# Reading a minibinder interface on GABARAP

A phenylalanine on a target helix meets the binder's nonpolar side chains, with a glutamine, a lysine and an arginine nearby. The target is gamma-aminobutyric acid receptor-associated protein (GABARAP), and the binder is a 63-residue helical minibinder. All structures and outcomes here are computed, so experiments might disagree.

Target: MQNTFTADAVWNDKEMKWEYKDEHPFEKRRAEGEKIRKKYPDRVPVIVEKAPKARVGDLDKKKYLVPSDLTVGQFYFLIRKRIHLRPEDALFFFVNNVIPPTSATMGSLYQEHHEEDFFLYIAYSDESVYGA

Starting binder: QTIEELAIEVIEEISSSKKSTEFLIEKISEAEKLAEDGSPEKIEILVILLEVVIDHFTKDWNQ

The two are predicted to dock like this:
């Protein structure tokens, strides 16, 4: 049996395939994101998923409601622990294919990069180049 | 104040009716300062505090 290589598979090699978006239609995500932002204005909803081709552990829990004043660096500590990284292992976050500064707050990152569904999406990888 | 005492304060705040976000973030920042010496034991407690706080805020998000 020979695999048929589709244009979708080739064309999307470098793009993030978010499981959360596959599992939840846009209108449901937008309604949820808008509601949670109104209910908890000092918290931001975040989805965290593994980048394509990343050689790191899977994350059991991908959905977080994070205080706006938490720094990216503080959130980084949590994610490293949850994917069971050793202290010497590299990990990088990507937001819109850019590595955010660790000193930024999650709130400022959300304000700049949230999607139209009111979620912030973060990919993680063991490599410093997204989609490599 | 020890990082273990900070952990107790965080757990007590989460259990209380007040549940101040500002208080919890302040305690995380204090724990981060105490762990600046790189002690593995302090870093482990810091990560536990982060887990507890984030899970607390996230659990309100049930659908």
């Amino acid at each position: 049996m020979q695999n048929t290589f589709t244009a979708d598979a080739v064309w999307n090699d470098k793009e993030m395939k978010w499981e959360y978006k596959d599992e939840h239609p846009f209108e449901k995500r937008r309604a949820e994101g808008e509601k949670i932002r109104k209910k908890y204005p000092d918290r931001v909803p975040v989805i965290v998923e593994k980048a394509p081709k990343a050689r790191v552990g899977d994350l059991d829990k991908k959905k977080y409601l994070v205080p706006s004043d938490l720094t990216v660096g503080q959130f980084y500590f949590l994610i490293r622990k949850r994917i069971h990284l050793r202290p010497e292992d590299a990990l990088f976050f990507f937001v819109n294919n850019v590595i955010p500064p660790t000193s930024a707050t999650m709130g400022s990152l959300y304000q700049e990069h949230h999607e139209e569904d009111f979620f912030l999406y973060i990919a993680y990888s063991d490599e410093s180049v997204y989609g490599a | 104040q020890t990082i273990e005492e900070l952990a107790i304060e965080v757990i007590e705040e989460i259990s209380s009716s007040k549940k101040s976000t500002e208080f919890l973030i302040e305690k995380i920042s204090e724990a981060e300062k105490l762990a600046e010496d790189g002690s593995p034991e302090k870093i482990e407690i810091l990560v536990i505090l982060l887990e507890v706080v984030i899970d607390h805020f996230t659990k309100d998000w049930n659908q």

Each candidate makes binder mutations in the running best, initially the starting design.

## Candidate 1

Problem: With E to R at position 32, F to Y at 57 and D to N at 60, how does predicted binding compare with the running best?

Solution: Far behind, with no reliable pose. Originally, E32 hydrogen-bonds to target Q74, F57 rests against target R43 and P67, and D60 salt-bridges to R43. Any of these mutations could be responsible.

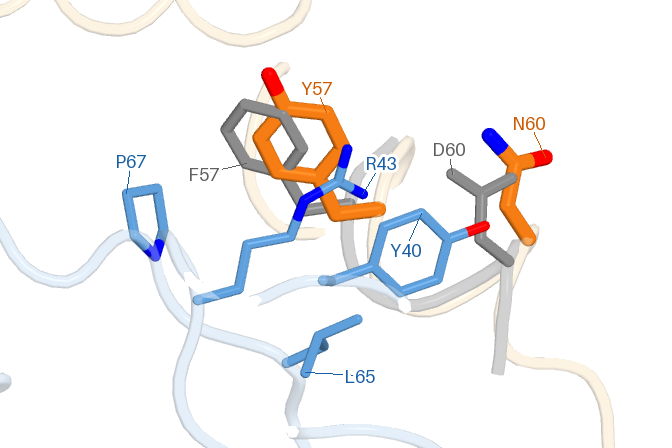
F to Y at 57 and D to N at 60 near target Y40, R43 and P67, with old side chains gray, new ones orange and target residues blue. Throughout, dashed lines are the polar contacts of just the one model drawn; the text counts only contacts that most of the models share.

## Candidate 2

Problem: Does L to M at position 46 improve predicted binding?

Solution: No, it is about the same. Both side chains on helix 3 touch target F77, suggesting that either nonpolar shape suits this ring.

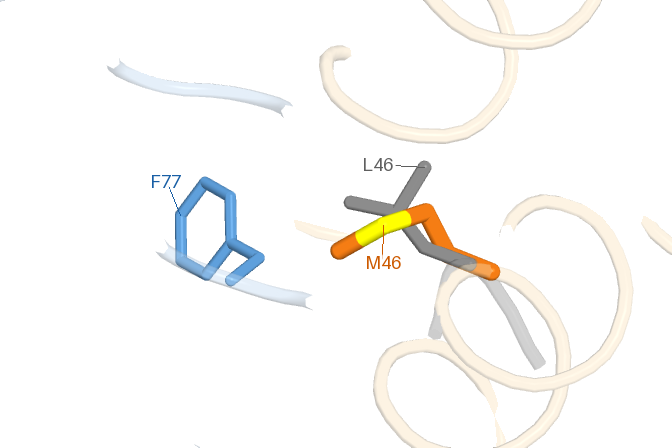
L to M at 46 beside target F77.

## Candidate 3

Problem: After E to N at position 51, is the binder predicted to attach better?

Solution: No, about as before. Packing against target L78 disappears, and a hydrogen bond replaces the salt bridge to target R82. The charge seems dispensable.

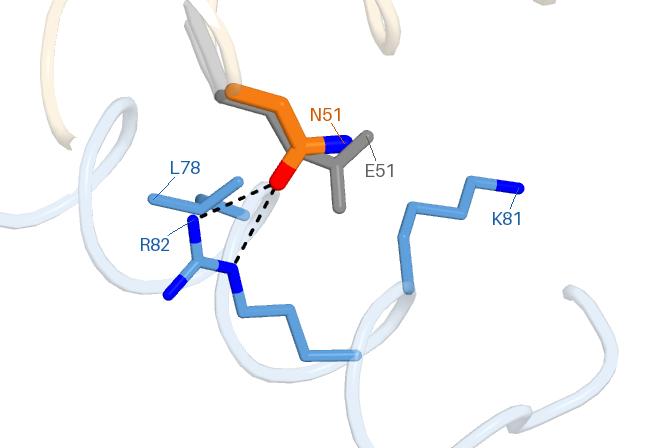
E to N at 51 near target L78, K81 and R82.

## Candidate 4

Problem: Is V to T at position 47 a predicted help, hindrance or neither?

Solution: Neither, really. The similarly sized but more polar threonine keeps target K81 and loses target F77, apparently at little cost.

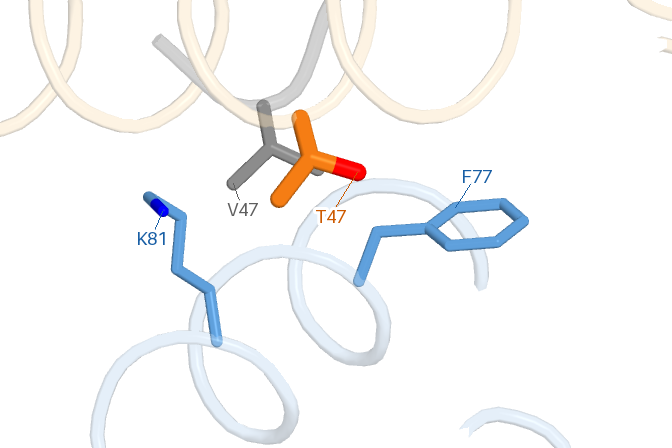
V to T at 47 beside target F77 and K81.

## Candidate 5

Problem: Assess the predicted affinity change from T to L at position 21 and W to Y at 61.

Solution: A large loss, with no dependable pose. Leucine cannot reproduce T21's side-chain hydrogen bonding, and that residue's partner is target D42. W61 hydrogen-bonds to target E32 and nestles among target I36, K63, L65, F119 and their neighbours. The two effects cannot be separated.

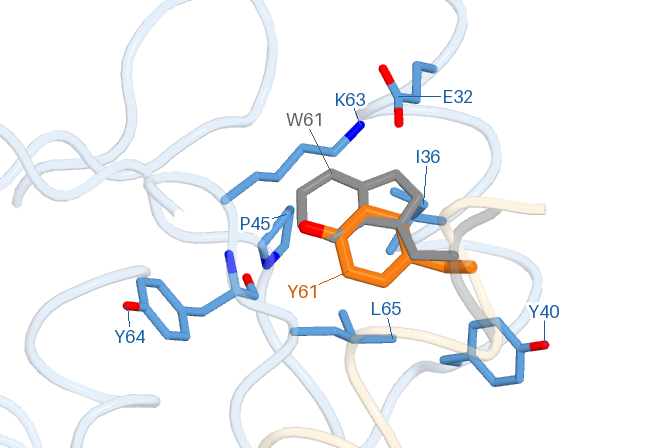
W to Y at 61 among target E32, I36, K63 and L65.

## Candidate 6

Problem: How does T to A at position 58 with D to E at 60 stack up in predicted binding?

Solution: Roughly level. A58 gives up packing against target Y64 and a hydrogen bond to the target L65 backbone. The longer E60 salt-bridges to target K39 instead of R43 and hydrogen-bonds to target Y40. Gains may offset losses.

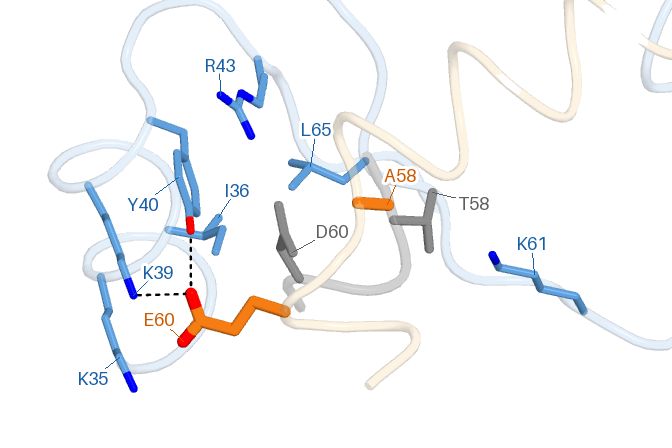
T to A at 58 and D to E at 60 near target K39, Y40, R43 and L65.

## Candidate 7

Problem: Do I to V at position 28 and E to D at 51 make a better binder in the model?

Solution: No, it is no different. Though shorter, V28 still touches target Q74, and D51 retains target L78 and the salt bridge to target R82.

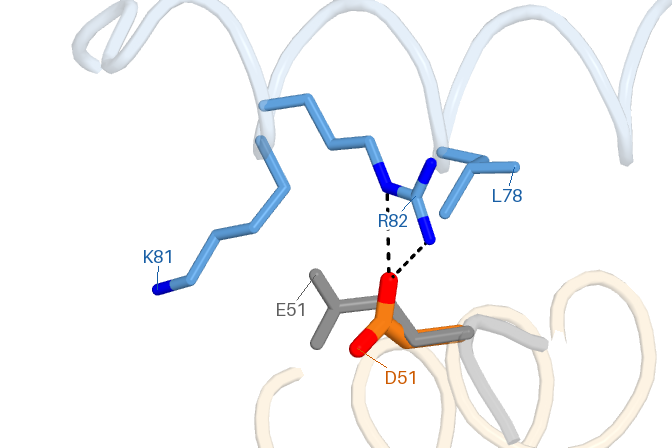
E to D at 51 near target L78, K81 and R82.

## Candidate 8

Problem: After E to K at position 22 and S to N at 29, is attachment predicted to improve?

Solution: Yes, and both mutations enter the running best. On helix 2, S29 only grazes target Q74, whereas the longer N29 hydrogen-bonds to it. Position 22 makes no lasting contact either way. The new bond is a plausible cause, but is not tested alone.

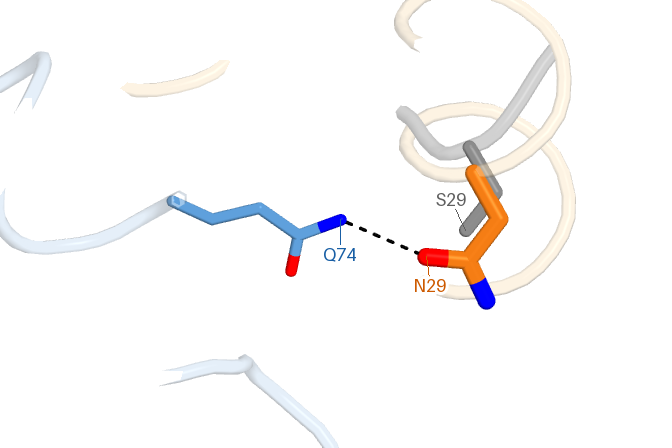
S to N at 29 beside target Q74.

## Candidate 9

Problem: What is the predicted verdict on E to D at position 51, D to S at 55 and D to N at 60?

Solution: Neither help nor hindrance. D51 adds a salt bridge to target K81, while S55 trades its bridge to target R82 for a hydrogen bond. N60 loses the bridge to target R43 but bonds to target Y40 through the backbone. These polar contacts appear adaptable.

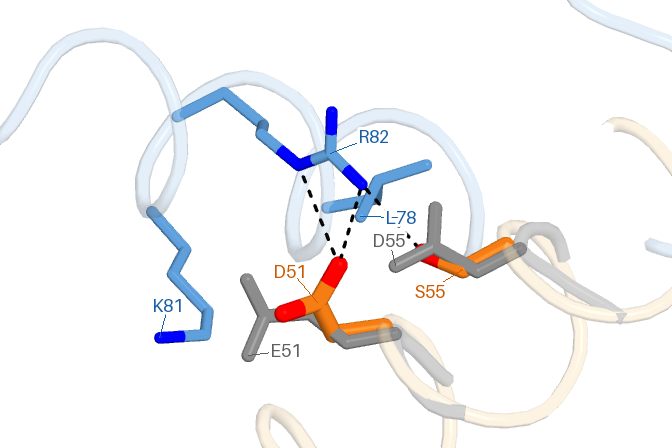
E to D at 51 and D to S at 55 near target K81 and R82.

## Candidate 10

Problem: Assess predicted affinity after I to F at position 28, I to A at 54 and F to L at 57.

Solution: It falls sharply, and the pose is uncertain. Beforehand, I28 contacts target Q74, I54 target L70 and L78, and F57 target R43 and P67. Crowding at 28 or a cavity at 54 is conceivable, but neither is isolated.

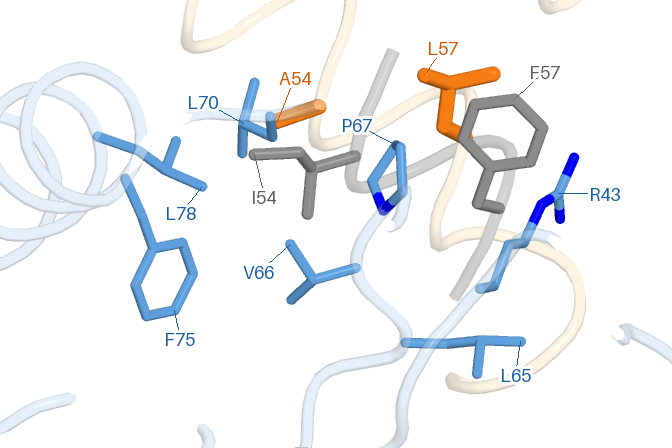
I to A at 54 and F to L at 57 near target R43, P67, L70 and L78.

## Candidate 11

Problem: Where do E to R at position 32 and E to F at 51 leave predicted binding?

Solution: Far behind the running best, without a trustworthy pose. E32's bond to target Q74 is at stake, and phenylalanine cannot salt-bridge to target R82. R32 also appears in candidate 1, making it suspect, though bulk at 51 could contribute.

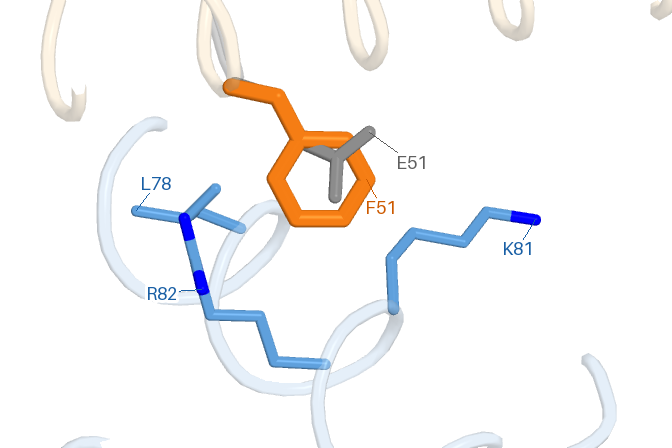
E to F at 51 near target L78, K81 and R82.

## Candidate 12

Problem: Does E to D at position 51 alone improve predicted binding?

Solution: No, it holds steady. The shorter acid still touches target L78 and K81 and salt-bridges to target R82.

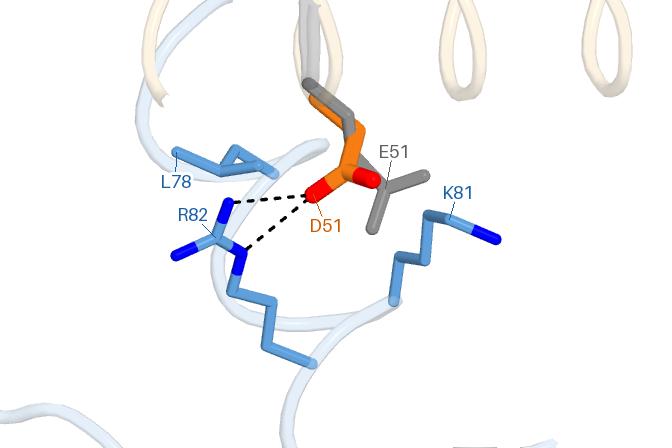
E to D at 51 beside target L78, K81 and R82.

## Candidate 13

Problem: With I to E at position 54 and N to D at 62, is the binder expected to attach better?

Solution: No, far less well. E54 gains salt bridges to target K61 and R82, but leaves target L70, and binder D55 loses its bridge to R82. Position 62 has no stable contact before or after. Placing a charge against nonpolar target L78 probably costs more than the bridges repay.

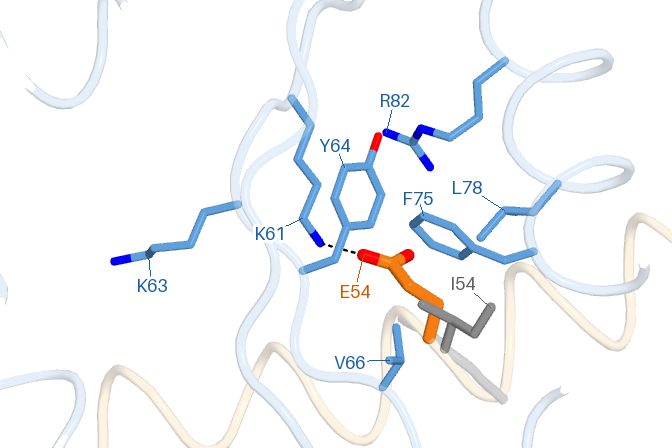
I to E at 54 among target K61, Y64, L78 and R82.

## Candidate 14

Problem: Is T to F at position 58 predicted to help or hinder?

Solution: It hinders. The ring touches target K61, K63 and Y64, but the bond to the target L65 backbone goes, and binder W61 loses Y64. Since alanine also lacks that bond and is tolerated in candidate 6, bulk is the likelier problem.

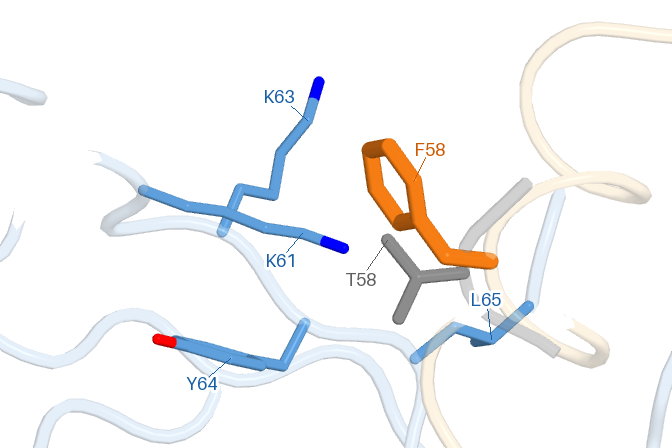
T to F at 58 near target K61, K63, Y64 and L65.

## Candidate 15

Problem: Assess whether F to L at position 57 is predicted to gain or lose affinity.

Solution: A large gain, making this the running best. Leucine keeps target R43 and P67 and forms a backbone hydrogen bond to R43. Binder T21 now bonds to R43, binder I43 reaches target F77, and binder I54 exchanges target L70 for V66. The smaller side chain may let the helices seat better. Candidate 10's loss therefore probably involves its other mutations.

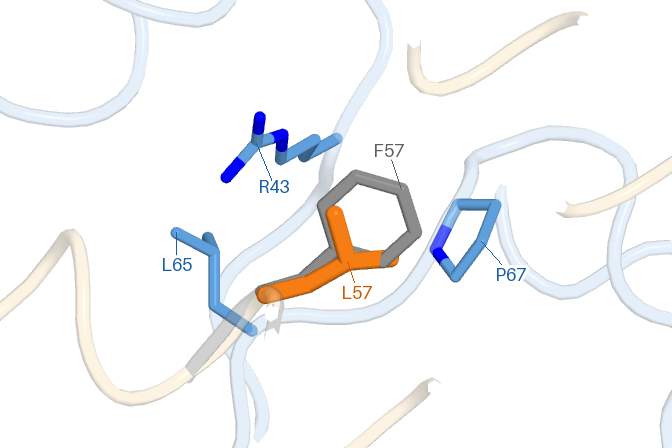
F to L at 57 beside target R43, L65 and P67.

## Candidate 16

Problem: How do L to M at position 49, K to D at 59 and W to M at 61 compare in predicted binding?

Solution: Ahead of the running best, so all three carry forward. Position 49 stays off the interface, while D59 creates a salt bridge to target K61. M61 keeps target I36, K63 and L65 but sheds tryptophan's other contacts, and binder I54 gains target F75. Charge matching may help, though no mutation earns sole credit.

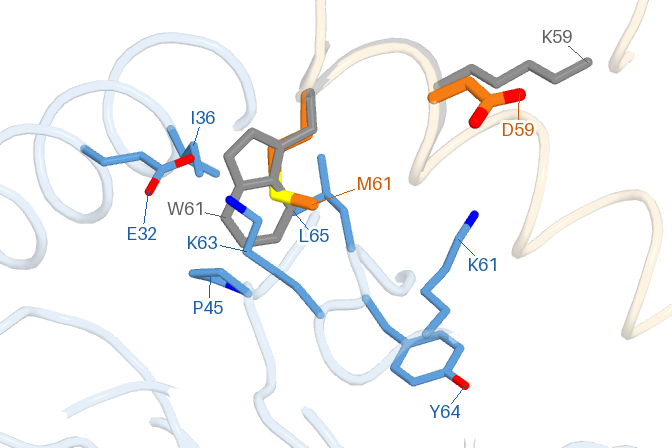
K to D at 59 and W to M at 61 near target I36, K61, K63 and L65.

## Candidate 17

Problem: Do E to Y at position 32, V to E at 47 and T to R at 58 improve predicted binding?

Solution: No, it is far worse, with no credible pose. The original residues contact target Q74, F77 and Y64, respectively. E47 may put charge against a nonpolar ring, and R58 may crowd target lysines, but the cause is unresolved.

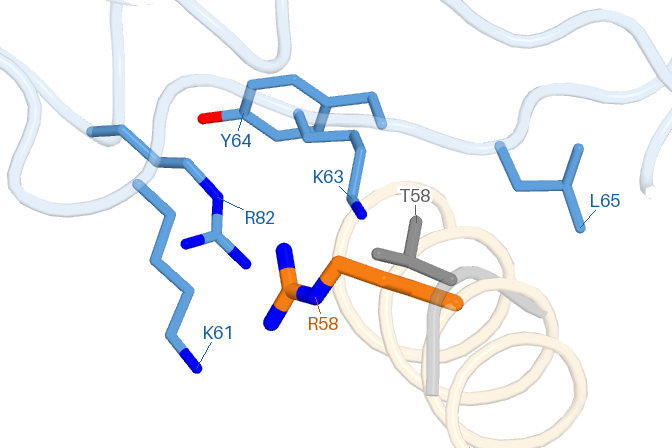
T to R at 58 near target K61, K63, Y64 and R82.

## What the target wants

Candidate 16 is the overall best, with a confidently modelled interface and far better predicted binding than the start.

Final binder: QTIEELAIEVIEEISSSKKSTKFLIEKINEAEKLAEDGSPEKIEILVIMLEVVIDHLTDDMNQ

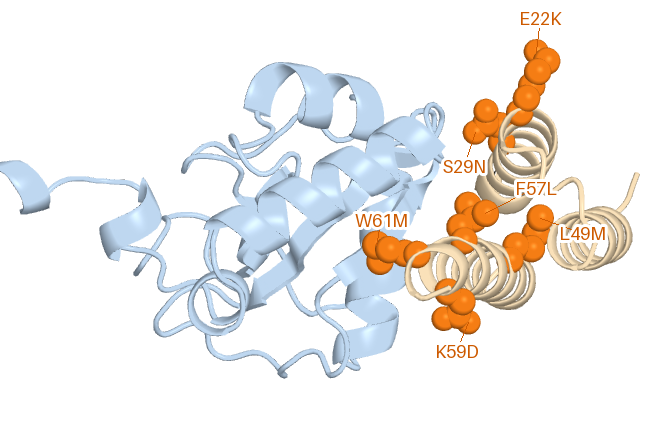
The final complex, with the target pale blue, the binder pale orange and side chains differing from the start as orange spheres.

The predictions favor nonpolar side chains along binder helix 3: L46 and L50 against target F77, I54 against target V66, F75 and L78, and M61 against target I36 and L65. The clearest single gain is leucine over phenylalanine at 57, beside target R43 and P67.

On helix 2, they favor I25 against target P67 and L70, with hydrogen bonds from N29 and E32 to target Q74. Acids at binder positions 51, 55, 59 and 60 suit the target's lysines and arginines, although neutral polar replacements at 51, 55 and 60 can be tolerated.

The predictions argue against bulk at 58 and, less directly, against charge at 54 or large replacements at 32, which are only tested alongside other mutations.